A minibinder at the strand edge of a Nudix hydrolase domain

The target was a Nudix hydrolase domain-containing protein from Planctomycetota, possibly represented here by a single domain. The site combined exposed strands with neighbouring loops and a short stretch of helix.

Target sequence: MNELSHRIKVFVFRMREARPDYLLLRGAQGLESFWGPVHGPVGFGEQLESAIQREVKDDVGIARPLDVIDLRMPARWVVGDEEIIEWAYGFRALDAGEQLELDGRWSAFRWAGFSEAYPALELENDRAAIARLHSLLGAA

Starting 73-residue binder: PPPLTLEEAFMLLQRLESAGYEVRPATAAEAEAARRKLEEIPEGARPYFYRLRRDGRSEILVVLVLVRGARSQ

Backbone model:
Amino acid sequence: MNELSHRIKVFVFRMREARPDYLLLRGAQGLESFWGPVHGPVGFGEQLESAIQREVKDDVGIARPLDVIDLRMPARWVVGDEEIIEWAYGFRALDAGEQLELDGRWSAFRWAGFSEAYPALELENDRAAIARLHSLLGAA
Amino acid sequence: PPPLTLEEAFMLLQRLESAGYEVRPATAAEAEAARRKLEEIPEGARPYFYRLRRDGRSEILVVLVLVRGARSQ
Repeated sequence: MNELSHRIKVFVFRMREARPDYLLLRGAQGLESFWGPVHGPVGFGEQLESAIQREVKDDVGIARPLDVIDLRMPARWVVGDEEIIEWAYGFRALDAGEQLELDGRWSAFRWAGFSEAYPALELENDRAAIARLHSLLGAA
Repeated sequence: PPPLTLEEAFMLLQRLESAGYEVRPATAAEAEAARRKLEEIPEGARPYFYRLRRDGRSEILVVLVLVRGARSQ
């Protein structure tokens, strides 16, 4: 019987000239040395909304969203003795930009429009999720 | 190959899926057969077995995952 654990992935975005601009992060080393969204575990007993705000604040220093969008794309994996459910969200940051404070797990960041962000994402599930977010934002 | 943390194993499986593999946990029989070929397991690691399938080929992947000393669980 596998233990169930929850994770989140969070696409931080801002609206520039009525177009979304997405935040991509690159891991410092190893298997995360590729472009992707904010992601991390949901703590024991932690609500998803709290985990989203905590993870974004911890990774990039943004404390509060203007809006949070559920992408309705849960994904399940079996890794070791755990079954992992990963939930996907959009997190709207201030349009004028925010001063980022990257956690040491990340070596780089960049803001990118969809045409640049989509092909830059390493994982197929990340590309699928950002495409769904982009569609939900009415930007097609 | 060196053992992975759980998060590293998670990233590995996702990268394999992105490369076009179907990835699932091995059945008990598949795992037992593959485990018999393992003679050395690093201290603090446990082997986990996955069936990989792509383009009509199929193989067993062994992933060594670091265990956080929770032997009572």

On the target, Trp77, Val78, Val79 and Ile84 formed a hydrophobic patch beside an acidic turn running from Gly80 to Glu82. Arg7 lay nearby, as did Leu31, Phe34 and the segment from Glu122 to Asn125. The binder met this surface with its first helix and its strands.

Nothing was measured, and all structures and effects on binding came from computation. Each candidate was made from, and compared with, the best design so far, called the reference. Edited residues always belong to the binder, and the partners they touch belong to the target.

The first candidate combined Leu6Glu, Gln14His and Pro25Gly. Leu6 had rested on the target's Val79 and Glu82, Gln14 on Trp77 and Leu123, and Pro25 on Val78. Taken as a whole, the variant was predicted to bind far less tightly than the reference. No reliable placement emerged. An acid beside Glu82 and the loss of nonpolar surface at binder positions 6 and 25 were both plausible liabilities.

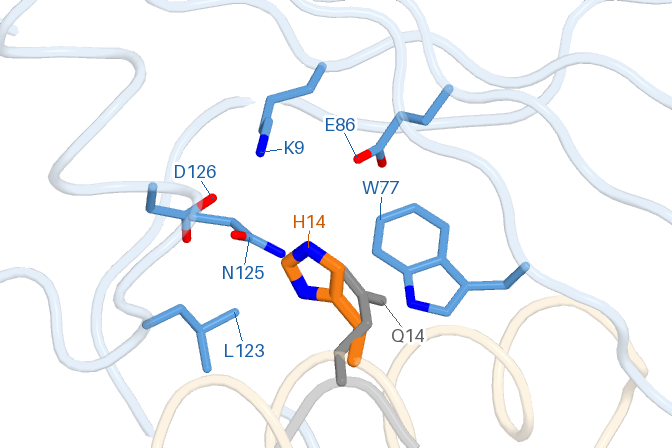
Gln14His near the target's Trp77 and Leu123, with the old side chain gray, the new one orange and target residues blue. Only one of the repeated predictions is pictured each time, with dashes for its possible hydrogen bonds; the discussion ignores those that don't recur across predictions.

The second paired Pro1Met, at a terminus with no steady contact, with Gln14Arg, at the residue lying against the target's Trp77 and Leu123. Applied to this binder, the pair was predicted to be highly detrimental, leaving the binding mode unresolved. Suspicion fell mainly on position 14, where a long, charged side chain may not have fitted.

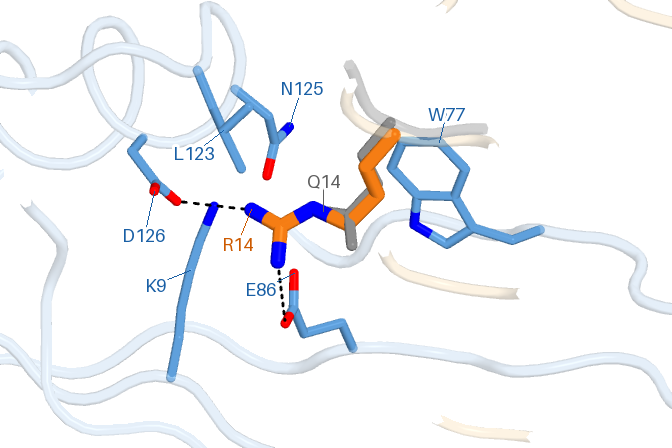
Gln14Arg with the target's Trp77, Leu123 and Asn125.

The third carried Glu7Gln, Met11Ala and Arg15Asn. Glu7 had formed salt bridges with the target's Arg7 and Arg105, Met11 had touched Glu32, and Arg15 had lain on Phe34 while pairing with Glu122. Engineered into the reference, these edits greatly loosened predicted binding. The model could not place the binder with confidence, perhaps because charge pairing and packing were removed together.

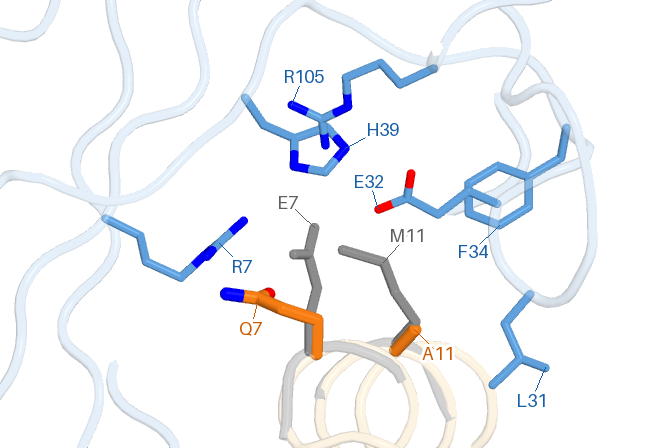
Glu7Gln and Met11Ala laid onto the earlier pose, near the target's Arg7, Glu32 and Arg105.

The fourth joined Leu13Ile and Tyr50Met to Gln14Arg. Leu13 had covered the target's Trp77 and Val79, next to Gln14, and Tyr50 had hydrogen-bonded to the backbone of Val78 and Gly80. For this variant, binding was expected to be much weaker, and no dependable complex appeared. Methionine lacks tyrosine's hydroxyl, although Arg14 might have been damaging enough alone.

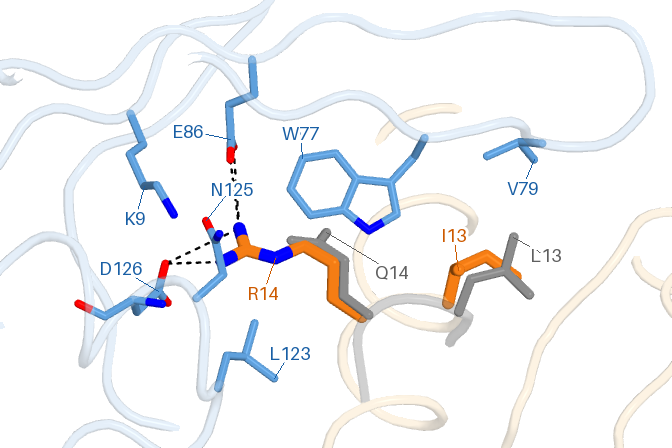
Gln14Arg and Leu13Ile beside the target's Trp77, Val79 and Leu123.

The fifth comprised Phe10Pro, Met11Asp, Thr27Glu and Tyr50Leu. Phe10 had sat among the target's Arg7, Trp77, Val79, Ile84 and Glu86. Met11 had touched Glu32 and Tyr50 the strand backbone, while Thr27 had no regular partner. The variant was predicted to bind far less tightly, and its position remained uncertain. Proline probably disturbed the helix as well as removing a central aromatic ring.

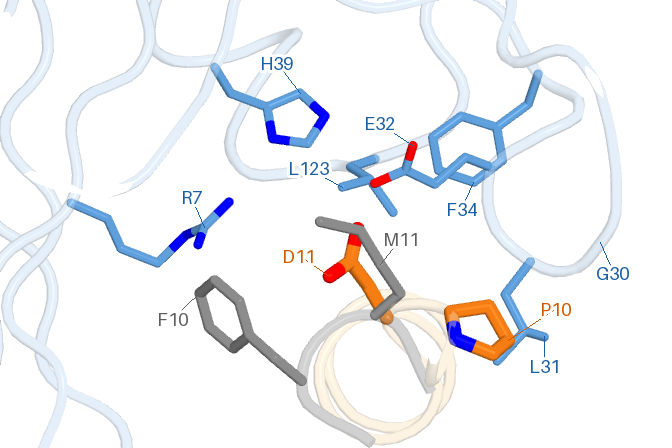
Phe10Pro and Met11Asp laid onto the earlier pose, near the target's Arg7, Glu32 and Phe34.

The sixth introduced Phe10Met, Arg15Val and Glu17Asp, replacing that central ring, the partner of the target's Glu122, and a residue resting on Trp77. The set was predicted to be strongly detrimental. The binder docked differently, with Met10 on the target's Leu31 and Leu123, Val15 on Val79, Glu82 and Ile84, and Asp17 paired with Arg7. The altered helix apparently no longer favored its original orientation.

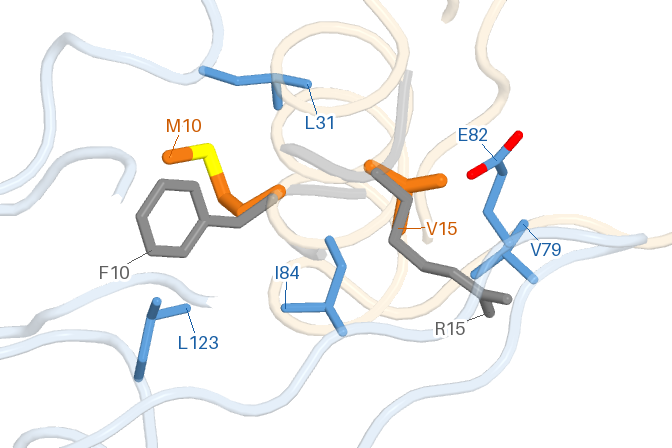
Phe10Met and Arg15Val with the old binder laid onto the new pose, among the target's Leu31, Val79, Ile84 and Leu123.

The seventh made Phe10Val, at the ring on the hydrophobic patch, and Met11Trp, beside the target's Glu32. Together they sharply loosened modelled binding, and no convincing arrangement was found. Valine was probably too short to fill the ring's place, and extra bulk next door did not compensate.

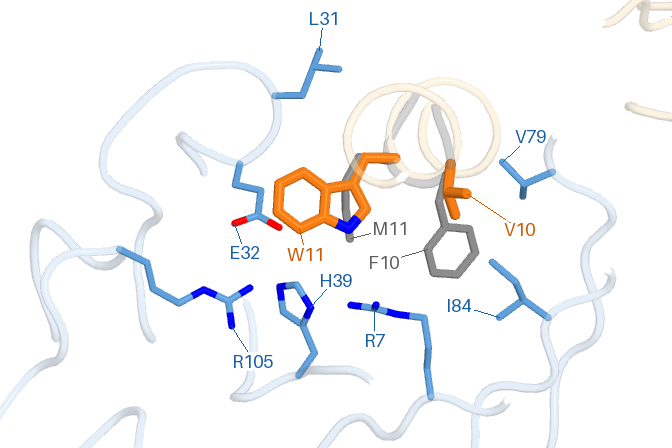
Phe10Val and Met11Trp laid onto the earlier pose, near the target's Arg7, Glu32, Val79 and Ile84.

The eighth combined Pro3Val, Leu6Phe, Phe10Trp and Glu17Asn. Pro3 had no steady partner, Leu6 had touched the target's Val79 and Glu82, Phe10 had occupied the patch, and Glu17 had leaned on Trp77. Binding was expected to be stronger, and this candidate became the reference. Phe6 now also reached Ile84, Trp10 and Asn17 kept their predecessors' partners, and Val3 stayed clear. The binder's Met11 gained Phe34 and Leu123, while its Glu7 lost the bridge to Arg7 and its Leu13 left Val79. Larger rings probably covered the patch better, though no edit was tested singly.

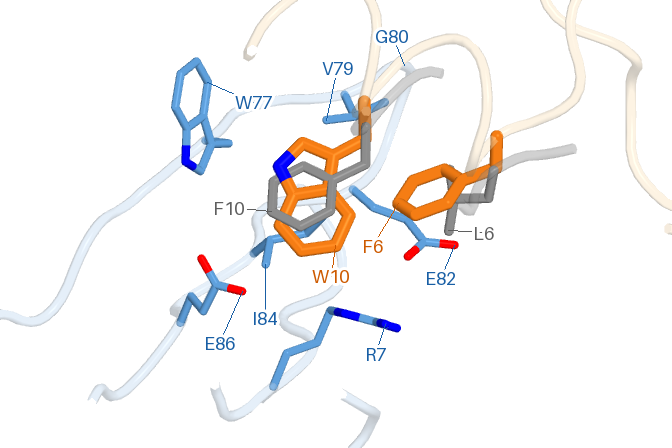
Phe10Trp and Leu6Phe against the target's Arg7, Trp77, Val79, Glu82 and Ile84.

The ninth paired Trp10Gln, at the centre of the patch, with Arg24Glu, which replaced a residue making no lasting contact. The variant was predicted to bind far less tightly. Gln10 hydrogen-bonded to the target's Arg7 and still touched Val79 and Ile84, but lost Trp77 and Glu86, while Glu24 touched nothing steadily. The polar bond seemed a poor exchange for the indole's broad face.

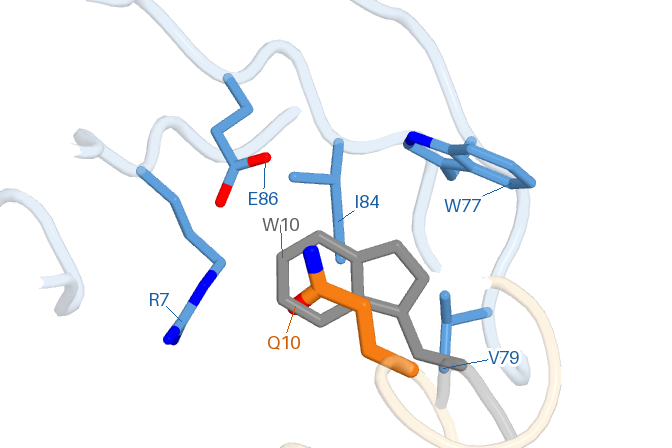
Trp10Gln among the target's Arg7, Trp77, Val79, Ile84 and Glu86.

The tenth made three conservative edits, Glu7Asp, Asp55Glu and Ala70Ser, at positions that then had no steady hold on the target. They were predicted to be beneficial and were carried forward. None of the new residues made a steady contact either, so the interface offered no explanation.

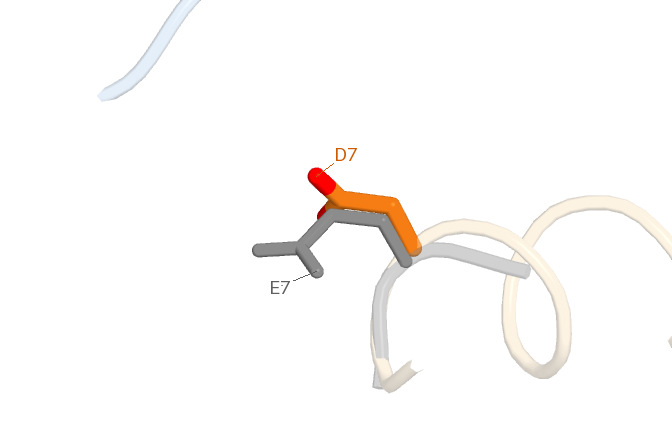
Glu7Asp, with no target residue close enough to be drawn.

The eleventh carried Glu8Gln, in the first helix, and Leu66Ile, in a strand, where neither old residue had a regular partner. The edits tightened predicted binding and entered the reference. Gln8 settled against the target's Leu31, Ile66 grazed Val79 and Gly80, and the binder's Arg71 came near the like-charged Arg7. A neutral amide may have suited Leu31 better than an acid, but the two edits were not separated.

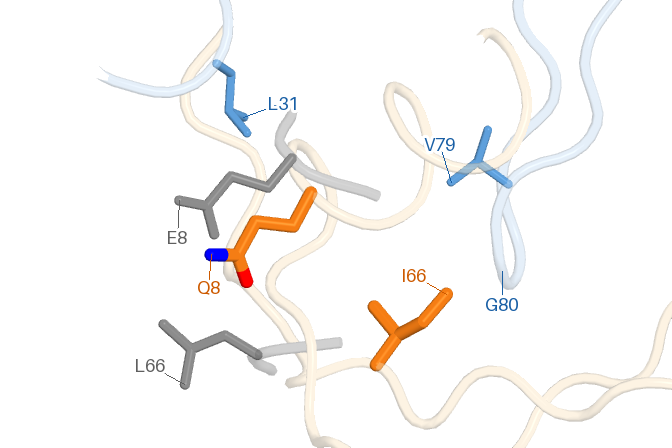
Glu8Gln and Leu66Ile with the target's Leu31, Val79 and Gly80.

The twelfth comprised Phe6Tyr, Arg15Ser and Arg71Trp. Phe6 had covered the target's Val79, Glu82 and Ile84, Arg15 had paired with Glu122, and Arg71 had bonded to Ser5 and paired with Glu82. Binding was expected to be weaker than the reference's. Tyr6 gave up Ile84, reaching Gly80 and bonding to the backbone of Asp81. Ser15 only brushed Phe34 and Leu123, and Trp71 bonded to Glu82 and rested on Ile84. The lost salt bridges may have outweighed these additions.

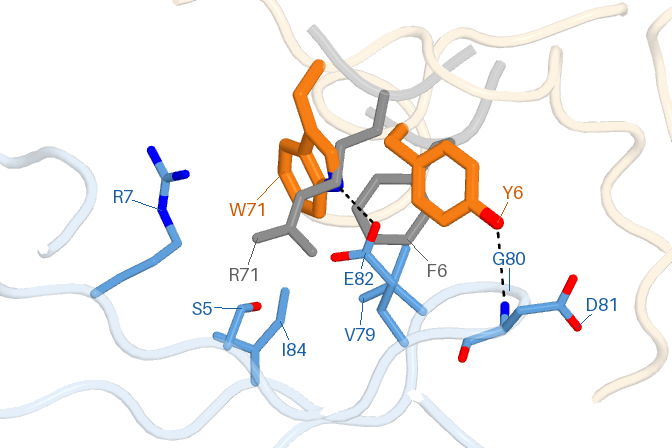
Arg71Trp and Phe6Tyr near the target's Ser5, Asp81, Glu82 and Ile84.

The thirteenth combined Trp10Leu, Tyr48His and Ile66Trp. Trp10 had filled the patch, Tyr48 had lain on the target's Gly80 and Asp81 and bonded to the latter, and Ile66 had skimmed Val79 and Gly80. The variant was predicted to bind much less tightly. Leu10 lost Ile84, His48 kept only Gly80, and Trp66 found no partner. The smaller residues at positions 10 and 48 probably lacked reach, and new salt bridges elsewhere did not offset the losses.

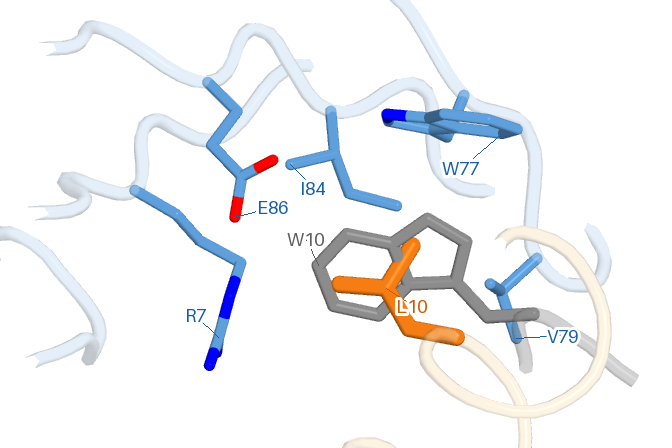
Trp10Leu with the target's Arg7, Trp77, Val79 and Ile84.

The fourteenth joined Phe6Tyr, on the target's Val79, Glu82 and Ile84, to Leu13Gln, on Trp77, and Arg15Met, opposite Glu122. The combination was predicted to be detrimental. Tyr6 touched only Val79 and Gly80, Gln13 kept Trp77 and bonded to the backbone of Val78, and Met15 lay on Phe34. As in the twelfth candidate, losing Ile84 and the Glu122 salt bridge offered a likely reason, without showing which mattered more.

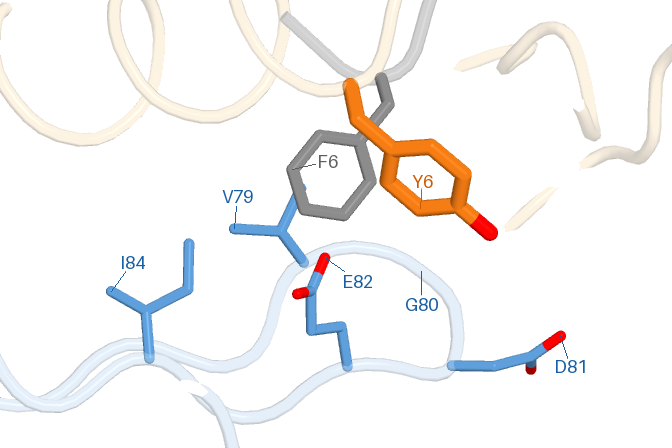
Phe6Tyr beside the target's Val79, Gly80, Glu82 and Ile84.

The fifteenth paired Arg15Ser with Tyr48Glu, replacing the partners of the target's Glu122 and Asp81. These edits greatly loosened computed binding. The binder shifted, Ser15 bonded to the backbone of the target's Pro74, and Glu48 had no steady contact. The binder's Leu13 also left Trp77, and its Tyr50 lost the bond to Val78. Repulsion by the acidic turn may have compounded the loss of both anchors.

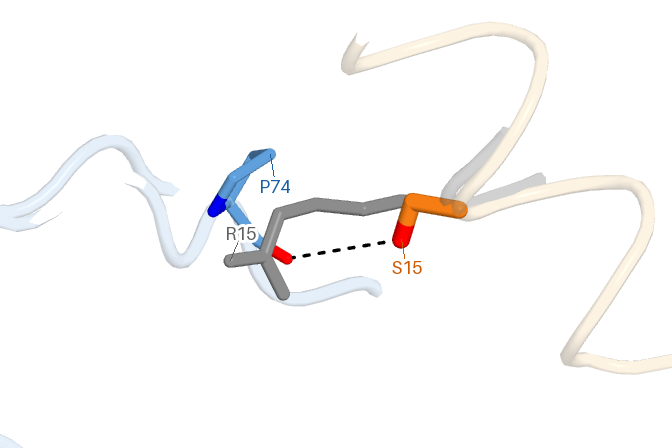
Arg15Ser with the old binder laid onto the new pose, beside the target's Pro74.

The sixteenth made Phe6Leu, Gln8Glu, Trp10Gln and Met11Phe. Phe6 and Trp10 had shared the patch, Gln8 had touched the target's Leu31, and Met11 had touched Leu31 and Phe34. Binding was expected to be far weaker. Leu6 retained only Val79, Gln10 touched Val79 and bonded to Arg7, Glu8 lost its contact, and Phe11 lay on Phe34 and Leu123. Uncovering Ile84 and part of Trp77 was the likely cost.

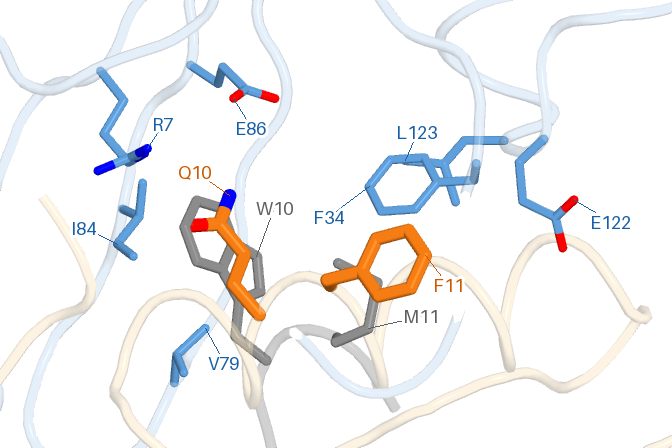
Trp10Gln and Met11Phe with the target's Arg7, Phe34, Val79 and Leu123.

The seventeenth carried Phe6Trp, Glu22Arg and Arg68Lys. Only Phe6 had steady partners, the target's Val79, Glu82 and Ile84. The variant was predicted to bind more tightly and became the reference. Trp6 kept that packing and added a hydrogen bond to the backbone of Val79, while Arg22 and Lys68 stayed out of contact. The binder's Asn17 also bonded to Asn125, and its Gln73 backbone to Arg7. Unlike tyrosine, tryptophan supplied a donor without giving up Ile84, which may have contributed.

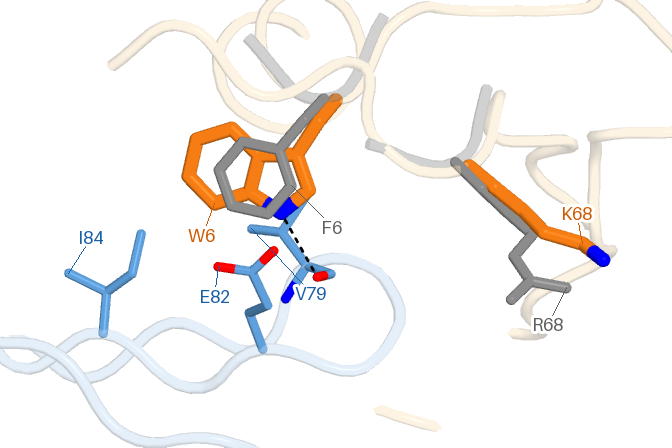
Phe6Trp and Arg68Lys, with the target's Val79, Glu82 and Ile84.

The eighteenth comprised Ala9Lys, Ser18Ala and Arg71Phe. Ala9 had just reached the target's Val79, Ser18 had bonded to the backbone of Glu124, and Arg71 had engaged Ser5 and Glu82. The set was predicted to be severely detrimental, with no trustworthy docking. Neither alanine nor phenylalanine could supply the former polar bonds, and lysine may have crowded Val79.

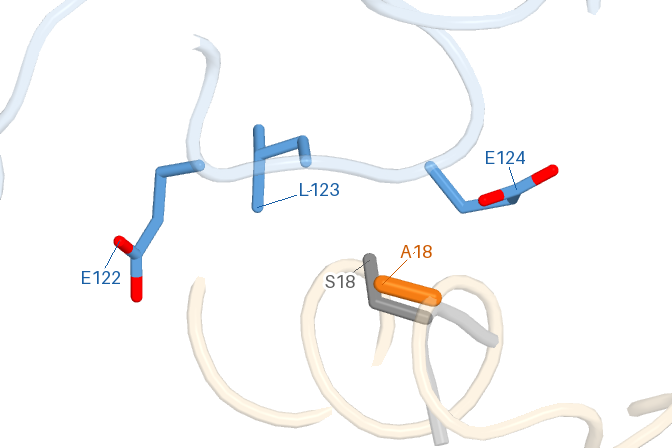
Ser18Ala laid onto the earlier pose, beside the target's Glu122, Leu123 and Glu124.

The nineteenth combined Met11Phe, Gln14Trp, Tyr48Arg and Arg71Asp. Met11 had rested on the target's Phe34, Gln14 on Trp77 and Leu123, and Tyr48 on the turn, while Arg71 had paired with Glu82. The edits drastically loosened predicted binding, and the complex could not be modelled with confidence. Crowding at position 14 and an acid facing Glu82 were both possible causes.

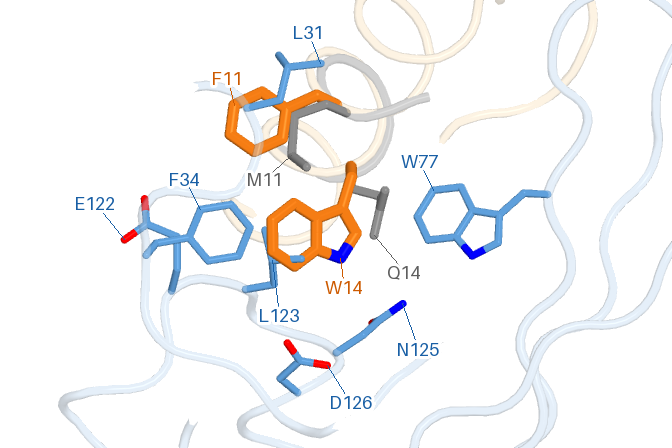
Gln14Trp and Met11Phe laid onto the earlier pose, near the target's Phe34, Trp77 and Leu123.

The best design overall was the seventeenth candidate, predicted to bind far better than the start and with a confidently modelled interface. It accumulated Pro3Val, Leu6Trp, Glu7Asp, Glu8Gln, Phe10Trp, Glu17Asn, Glu22Arg, Asp55Glu, Leu66Ile, Arg68Lys and Ala70Ser.

Final sequence: PPVLTWDQAWMLLQRLNSAGYRVRPATAAEAEAARRKLEEIPEGARPYFYRLRREGRSEILVVLVIVKGSRSQ

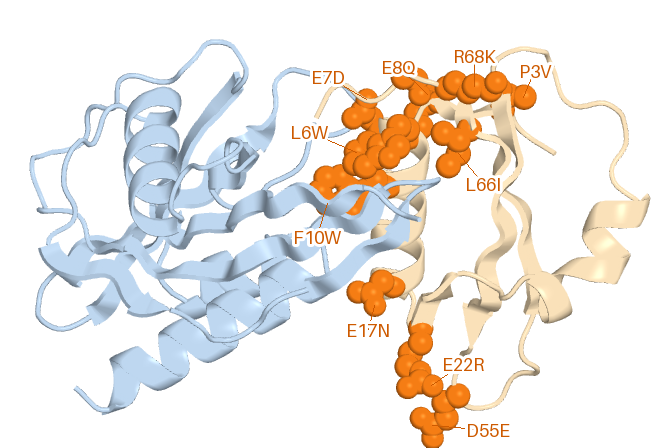
The final complex, with the target pale blue, the binder pale orange and side chains that differ from the start as orange spheres.

The predictions favored large aromatic residues on the target's hydrophobic patch, with tryptophan at binder position 10 spanning Trp77, Val79 and Ile84, and another at position 6 reaching both Ile84 and the backbone of Val79. Around them, the favored designs kept Leu13 and Gln14 against the target's Trp77 and Met11 against Phe34, and placed neutral amides at positions 8 and 17. At the rim they retained hydrogen-bond donors: Tyr48 for the target's Asp81, Tyr50 for the backbone of Val78 and Gly80, and Ser18 for that of Glu124. The binder's Arg15, Arg46 and Arg71 answered the target's Glu122, Asp81 and Glu82.

The predictions disfavored candidates with a smaller or nonaromatic residue at position 10, a larger one at position 14, acids facing the target's acidic turn, or replacements of the two rim tyrosines, Arg15 or Arg71. Because edits always came in groups, these preferences were best supported where they recurred, most clearly in the case of a broad aromatic ring at position 10.